The target is the transcription-repair-coupling factor from Gammaproteobacteria.

Target sequence: MYKRIASVADNEELDELKVELIDRFGLLPDAAKHLLAVSQMKLRGRALKVKKVEAHDKGGYIEFYPDADINPAFLVNLLQAQPTKFAMEGPTKFKFMEALTDRRQRLSYLNNMLDEFEANRLPNS

Starting nanobody, numbered sequentially along the chain: QVQLVESGGGLVQAGGSLRLSCAASGATSDLYSMTWFRQAPGKEREFVAAVWLPLGFTTYLPSVKGRFTISRDNAKNTVYLQMSSLKPEDTAVYYCGGRSKKGSLFWAKADYWGQGTQVTVSS

Predicted structure:
């Protein structure tokens, strides 16, 4: 079960797996629910050209591929408006400084940040 | 198109300073960022510092932050790299890159390149 969740390649496959697991097992354990949520977040990150995400109790970073298409005005305004919370490290690492003491807080924080990036993608033109 | 010309390279002793210039000409209204890259012999080209021209946002390679400063002359379409506390590891050909609009990571790529200027830091 956990290997299949971790191996999911796209949102369609993840949705099919969720339905299959609920049909076969009914109520999922909390560990399986958490892994499904992490897998969903990773798929969202892939669509945004995210290469790597690290989060720990004091913050972390989102590392992008160089061809990420997030609106540069949004990104720069965010960095300049909140310089104690956000910074760039080199060309591709977006750092965040936040107290994130448990893994649910980390996941929620990361999903909220991905919501902002998704809302601020460049038009495909 | 845009032409980029670097200048200001040379030989300097460790601990010294140099100021590189990158002058842009041609269709410069299309540029939204200017970036310094460097390449040491036998190594891949690496990002050094960038400025996003509309708002002046800057970002740096961690190993040069605090020693190097990227800046611009608003009137001249020229970007500078002030290098201080130079180390032998900073020896490289320094390239100016320019990028037209696109992508959140405007500083990670370049569409236009200069010919480069050699910086040699002796111990």
């Amino acid at each position: 079960m956990y290997k299949r969740i971790a191996s999911v390649a796209d949102n369609e496959e993840l949705d099919e797996l969720k339905v299959e697991l609920i049909d076969r097992f009914g109520l999922l354990p909390d560990a399986a629910k958490h892994l499904l949520a992490v897998s969903q977040m990773k798929l969202r990150g892939r669509a945004l050209k995210v290469k790597k995400v690290e989060a720990h109790d004091k913050g972390g970073y989102i590392e992008f591929y160089p061809d990420a298409d997030i609106n540069p005005a949004f990104l720069v305004n965010l960095l300049q408006a909140q310089p104690t919370k956000f910074a760039m490290e080199g060309p591709t690492k977006f750092k965040f400084m936040e107290a994130l003491t448990d893994r649910r807080q980390r996941l929620s924080y990361l999903n909220n940040m991905l919501d902002e990036f998704e809302a601020n993608r460049l038009p495909n033109s | 198109q845009v032409q980029l010309v670097e200048s200001g390279g040379g030989l300097v002793q460790a601990g010294g300073s140099l100021r590189l210039s990158c002058a842009a000409s041609g269709a410069t209204s299309d540029l939204y960022s200017m970036t310094w890259f460097r390449q040491a012999p036998g190594k891949e080209r690496e990002f050094v510092a960038a400025v996003w021209l509309p708002l002046g946002f800057t970002t740096y390679l961690p190993s040069v932050k605090g020693r190097f400063t990227i800046s611009r002359d608003n009137a001249k379409n020229t970007v500078y790299l002030q290098m201080s506390s130079l180390k032998p590891e900073d020896t490289a050909v320094y390239y100016c890159g320019g990028r037209s609009k696109k992508g959140s990571l405007f500083w990670a790529k370049a569409d236009y390149w200069g010919q480069g200027t050699q910086v040699t830091v002796s111990s």

All structures and binding effects described here are computed rather than measured.

The F57W/S104T variant of the binder is predicted to lose much of its affinity. In the starting design, which serves as the reference, F57 of CDR2 rests against target V76, L79 and M88, while S104 of CDR3 hydrogen-bonds to the backbone of target A68 and I70. A bulkier ring or a branched side chain could crowd these sites, but the variant has no reliable docked structure to show this.

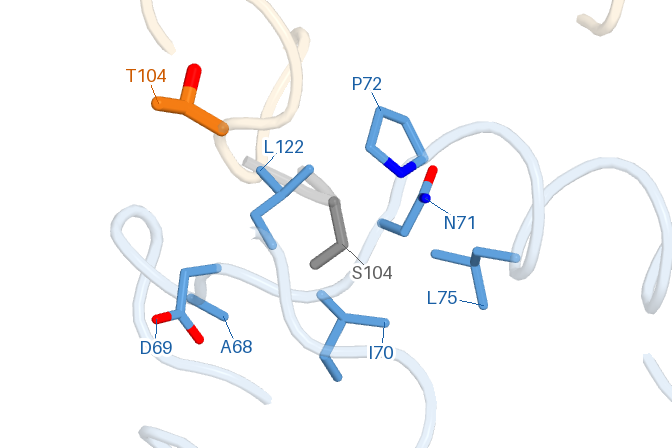
S104T near target A68, I70 and P72, overlaid on the reference pose, with the old side chain gray, the new one orange and target residues blue. Dashes in these pictures mark polar contacts in a single prediction; the description keeps to bonds found in a majority of the models.

What is modeled next is F57T/S104N, and it appears to impair binding severely. Threonine offers the target's hydrophobic V76, L79 and M88 much less surface than phenylalanine, and asparagine brings a larger polar group to the backbone around target I70. Either might be responsible, as the binding geometry is uncertain.

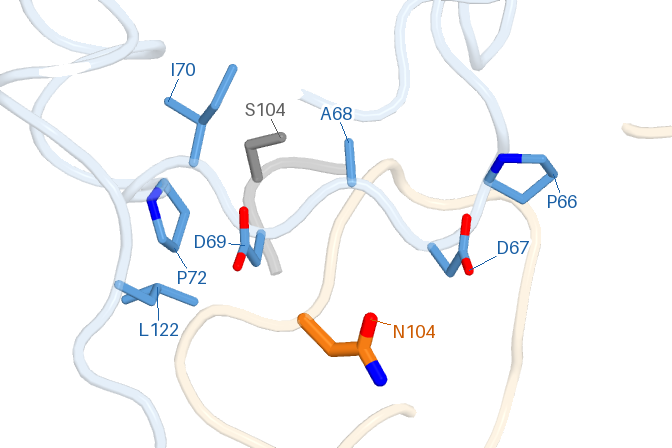
S104N near target A68, D69 and I70, overlaid on the reference pose.

Due to G56S/F57L, the predicted interaction is badly undermined. Binder G56 only grazes target Q80, but replacing it may restrict the CDR2 backbone. Leucine keeps position 57 hydrophobic without the flat ring. No dependable complex emerges to separate these effects.

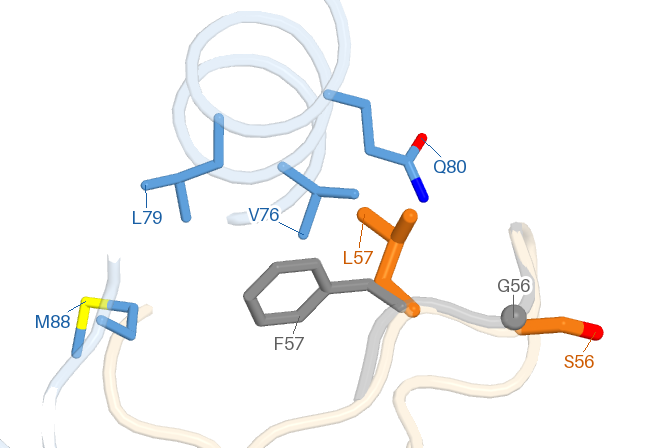
G56S/F57L beside target V76, L79, Q80 and M88, overlaid on the reference pose.

With G103S/W107Y in place, predicted binding falls sharply, and the binder's position becomes uncertain. In CDR3, G103 lies loosely near target D69 and L122, whereas W107 contacts target L75, M88 and P91 and hydrogen-bonds to the P91 backbone. Tyrosine may not reproduce that fit, although the glycine edit could also contribute.

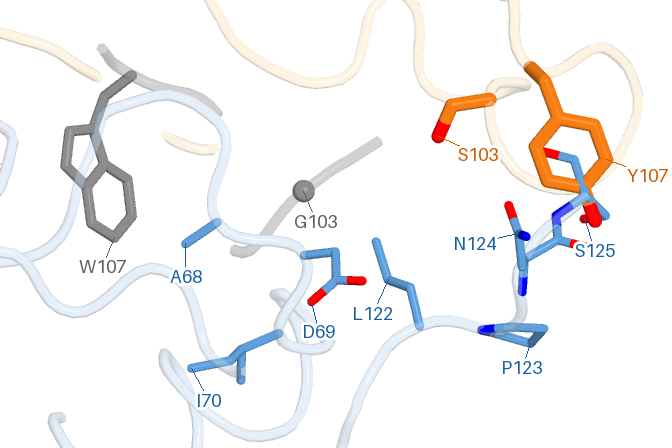
G103S/W107Y with target A68, D69, I70 and L122, overlaid on the reference pose.

For F57Y/F106M, the prediction is a gain in affinity. Y57 preserves the packing against target V76, L79 and M88 and adds a hydrogen bond to the M88 backbone. In CDR3, M106 gives up the contact that F106 made with target P72. The added hydroxyl is the likelier benefit, though neither edit is tested alone. Both carry forward in the new reference.

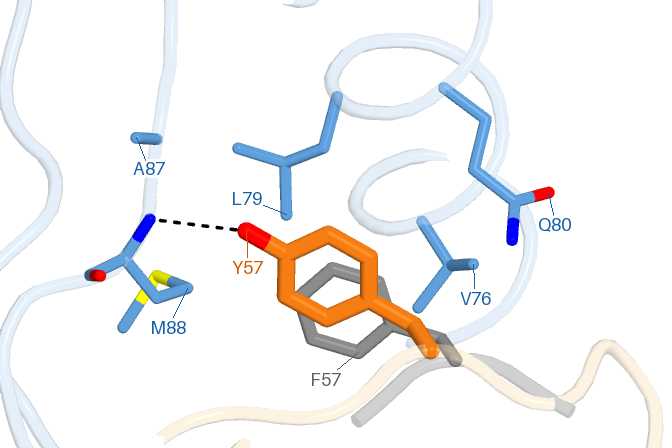
F57Y beside target V76, L79 and M88.

The L55V/G103N/M106L/W107I variant is predicted to bind far more weakly and has no trustworthy docked arrangement. In the reference, CDR2 residue L55 meets target V76 and Q80, G103 and M106 make little contact, and W107 lies against target V76, M88 and P91. Losing the broad indole ring is a plausible cause, but the other edits cannot be excluded.

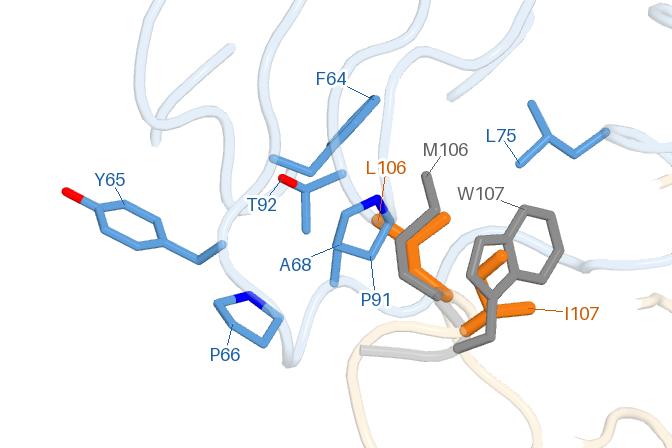
M106L/W107I near target F64, L75, P91 and T92.

Modeled here is L55K/M106F, which appears to weaken binding greatly, leaving the complex ill defined. Phenylalanine at 106 was accommodated in the starting design, so suspicion falls on the lysine, which puts a charged side chain where leucine covered the nonpolar target V76.

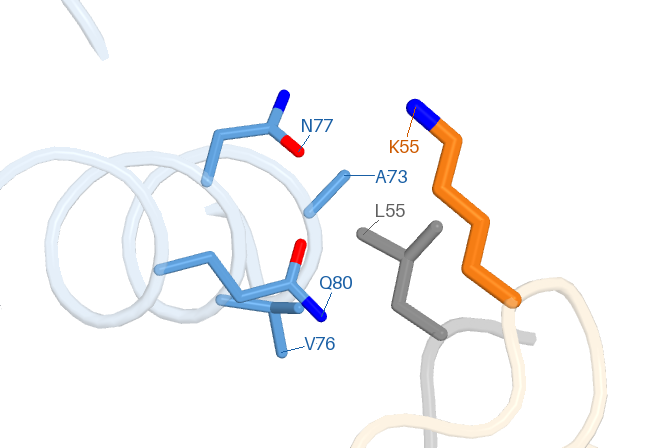
L55K near target A73, V76, N77 and Q80.

Owing to L55G/Y57T, the computed interaction is greatly weakened, and no convincing binding mode remains. Glycine removes the side chain that touched target V76, and threonine is probably too short to replace the tyrosine's packing or its bond to the target M88 backbone.

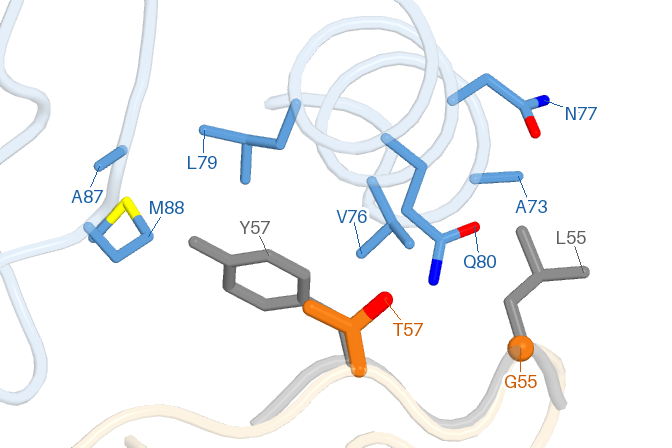
L55G/Y57T facing target V76, L79, Q80 and M88, overlaid on the reference pose.

With L55T/S104G in place, predicted binding rises. L55 contacted target V76 and reached target Q80 through a backbone hydrogen bond; T55 both packs against Q80 and hydrogen-bonds to it, and binder Y57 now touches Q80 too. A small polar side chain seems to suit this glutamine. S104 made only glancing contacts in the reference, as does G104, so any benefit there is not evident from the contacts. This variant becomes the reference.

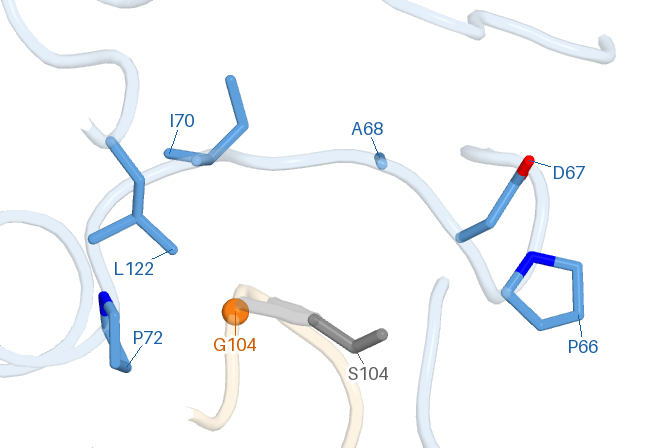
S104G near target A68, I70, P72 and L122.

For W52Y/Y57V, the computed affinity drops steeply. In CDR2, Y52 keeps the tryptophan's contacts with target P72 and V76 but loses A73. V57 still touches target V76 and Q80 but no longer reaches L79 or M88, and the bond to the M88 backbone disappears. Binder T55 also loses its hydrogen bond to Q80. The larger disruption at 57 suggests that valine is the main liability.

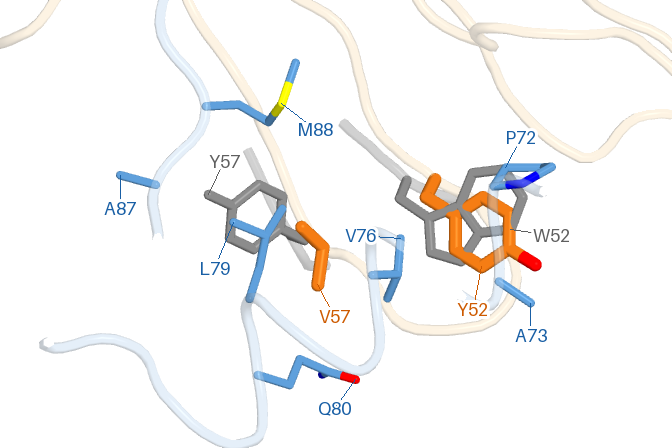
W52Y/Y57V beside target P72, V76, L79, Q80 and M88.

The W52Q/L105G variant is predicted to lose a great deal of affinity and cannot be docked with confidence. W52 covered target P72, A73 and V76, while CDR3 residue L105 nestled among target F64, A68, I70 and L75, with a backbone hydrogen bond to I70. Stripping hydrophobic surface from both loops probably leaves too little to seat the binder.

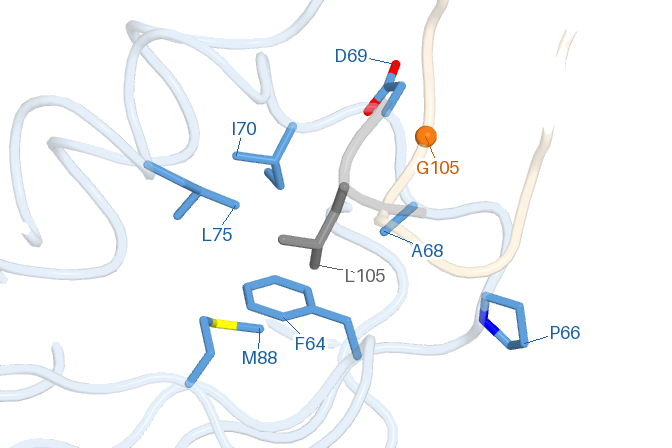
L105G near target F64, A68, I70 and L75.

The next model carries W52Y/W107F, which appears to leave binding about unchanged. Y52 again holds target P72 and V76, and F107 retains target P91 while losing V76 and M88. Smaller aromatic rings thus seem tolerable here, which supports attributing the earlier W52Y/Y57V loss mainly to valine. The reference stays as it is.

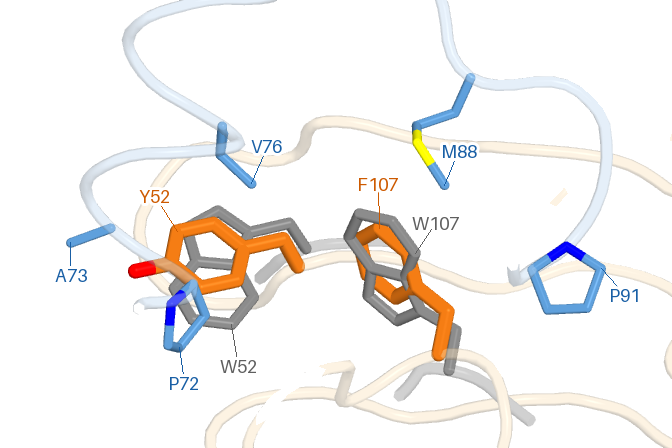
W52Y/W107F beside target P72, V76, M88 and P91.

Through T59R/K109F, the predicted interaction is severely undermined. T59 of CDR2 fits against target G90 and hydrogen-bonds to its backbone, a close approach that a long arginine may not allow. K109 of CDR3 rests on target P66. Without a reliable structure, the fate of either contact is unknown.

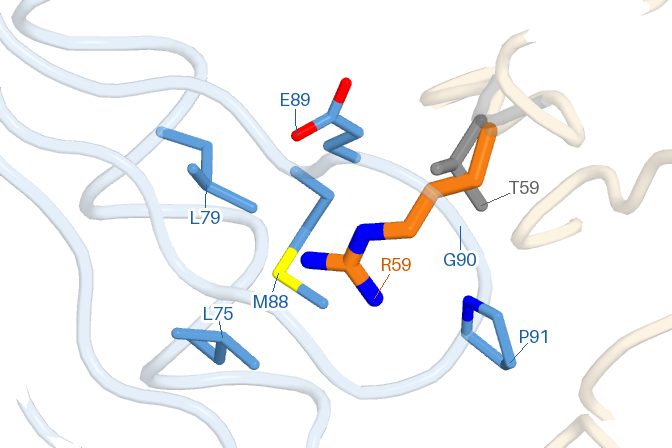
T59R near target E89, G90 and P91, overlaid on the reference pose.

With G103Y/K109I in place, predicted binding falls steeply. Y103 packs against target L122, which glycine only brushed, and binder W107 gains contact with target L75 and a bond to the P91 backbone. I109 largely loses the lysine's contact with target P66. These changes do not explain so large a decline.

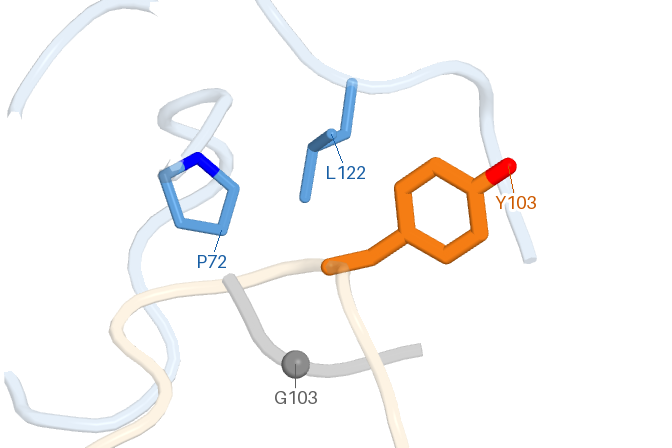
G103Y beside target P72 and L122.

For W52Y/K102M/G103R/L105F, the computed affinity goes up. Y52 retains only target V76, but M102 of CDR3, replacing a lysine that scarcely touched the target, now covers P72 and A73. Where glycine made little contact, R103 forms a salt bridge with target D69, lies against L122 and hydrogen-bonds to the P123 backbone. F105 keeps target F64, A68 and L75, adds M88 and T92, and shifts its backbone bond from I70 to P66. Binder G104 takes over the bond to I70, and W107 gains target L75 and a bond to the P91 backbone. Charge pairing and fuller packing plausibly both help, but no edit can be credited alone. All are kept.

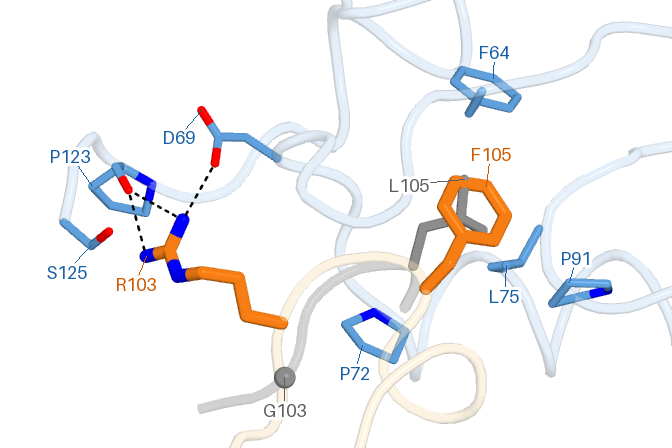
G103R/L105F among target F64, D69, L75 and P123.

This variant is the best overall. It carries W52Y/L55T/F57Y/K102M/G103R/S104G/L105F/F106M, has a confidently modeled interface, and is predicted to bind far better than the starting design.

Final sequence: QVQLVESGGGLVQAGGSLRLSCAASGATSDLYSMTWFRQAPGKEREFVAAVYLPTGYTTYLPSVKGRFTISRDNAKNTVYLQMSSLKPEDTAVYYCGGRSKMRGFMWAKADYWGQGTQVTVSS

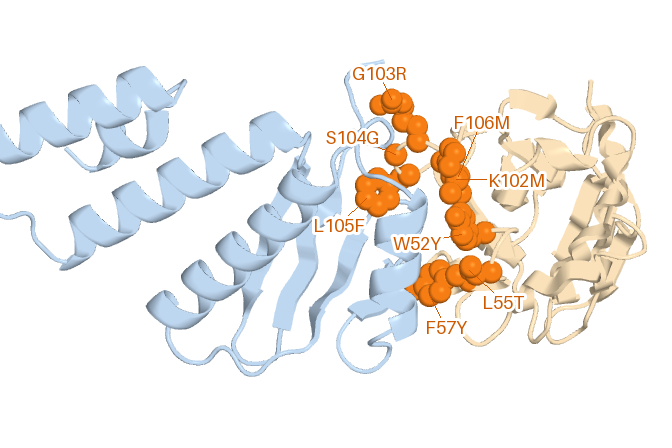
The final complex, with the target pale blue, the binder pale orange and the side chains that differ from the start as orange spheres.

The predictions favor aromatic side chains over this target's hydrophobic surface, supported by hydrogen bonds to its exposed backbone. Binder position 57 is best served by tyrosine, which covers target V76, L79 and M88 and bonds to the M88 backbone. Positions 52 and 107 accept aromatic rings of more than one size, and phenylalanine at 105 fits against target F64 and L75. Around this core, the favored design has threonine at 55 for target Q80, methionine at 102 for P72 and A73, arginine at 103 for D69, and glycine at 104 beside the I70 backbone. Binder F47, T59 and Y60 hold the target's G90–P91 loop.

The predictions disfavor variants with tryptophan or a nonaromatic residue at 57, a nonaromatic residue at 52, isoleucine or tyrosine at 107, glycine at 105, lysine or glycine at 55, arginine at 59, or a hydrophobic replacement for K109. Because every variant combines edits, these cautions apply more firmly to the combinations than to any single residue.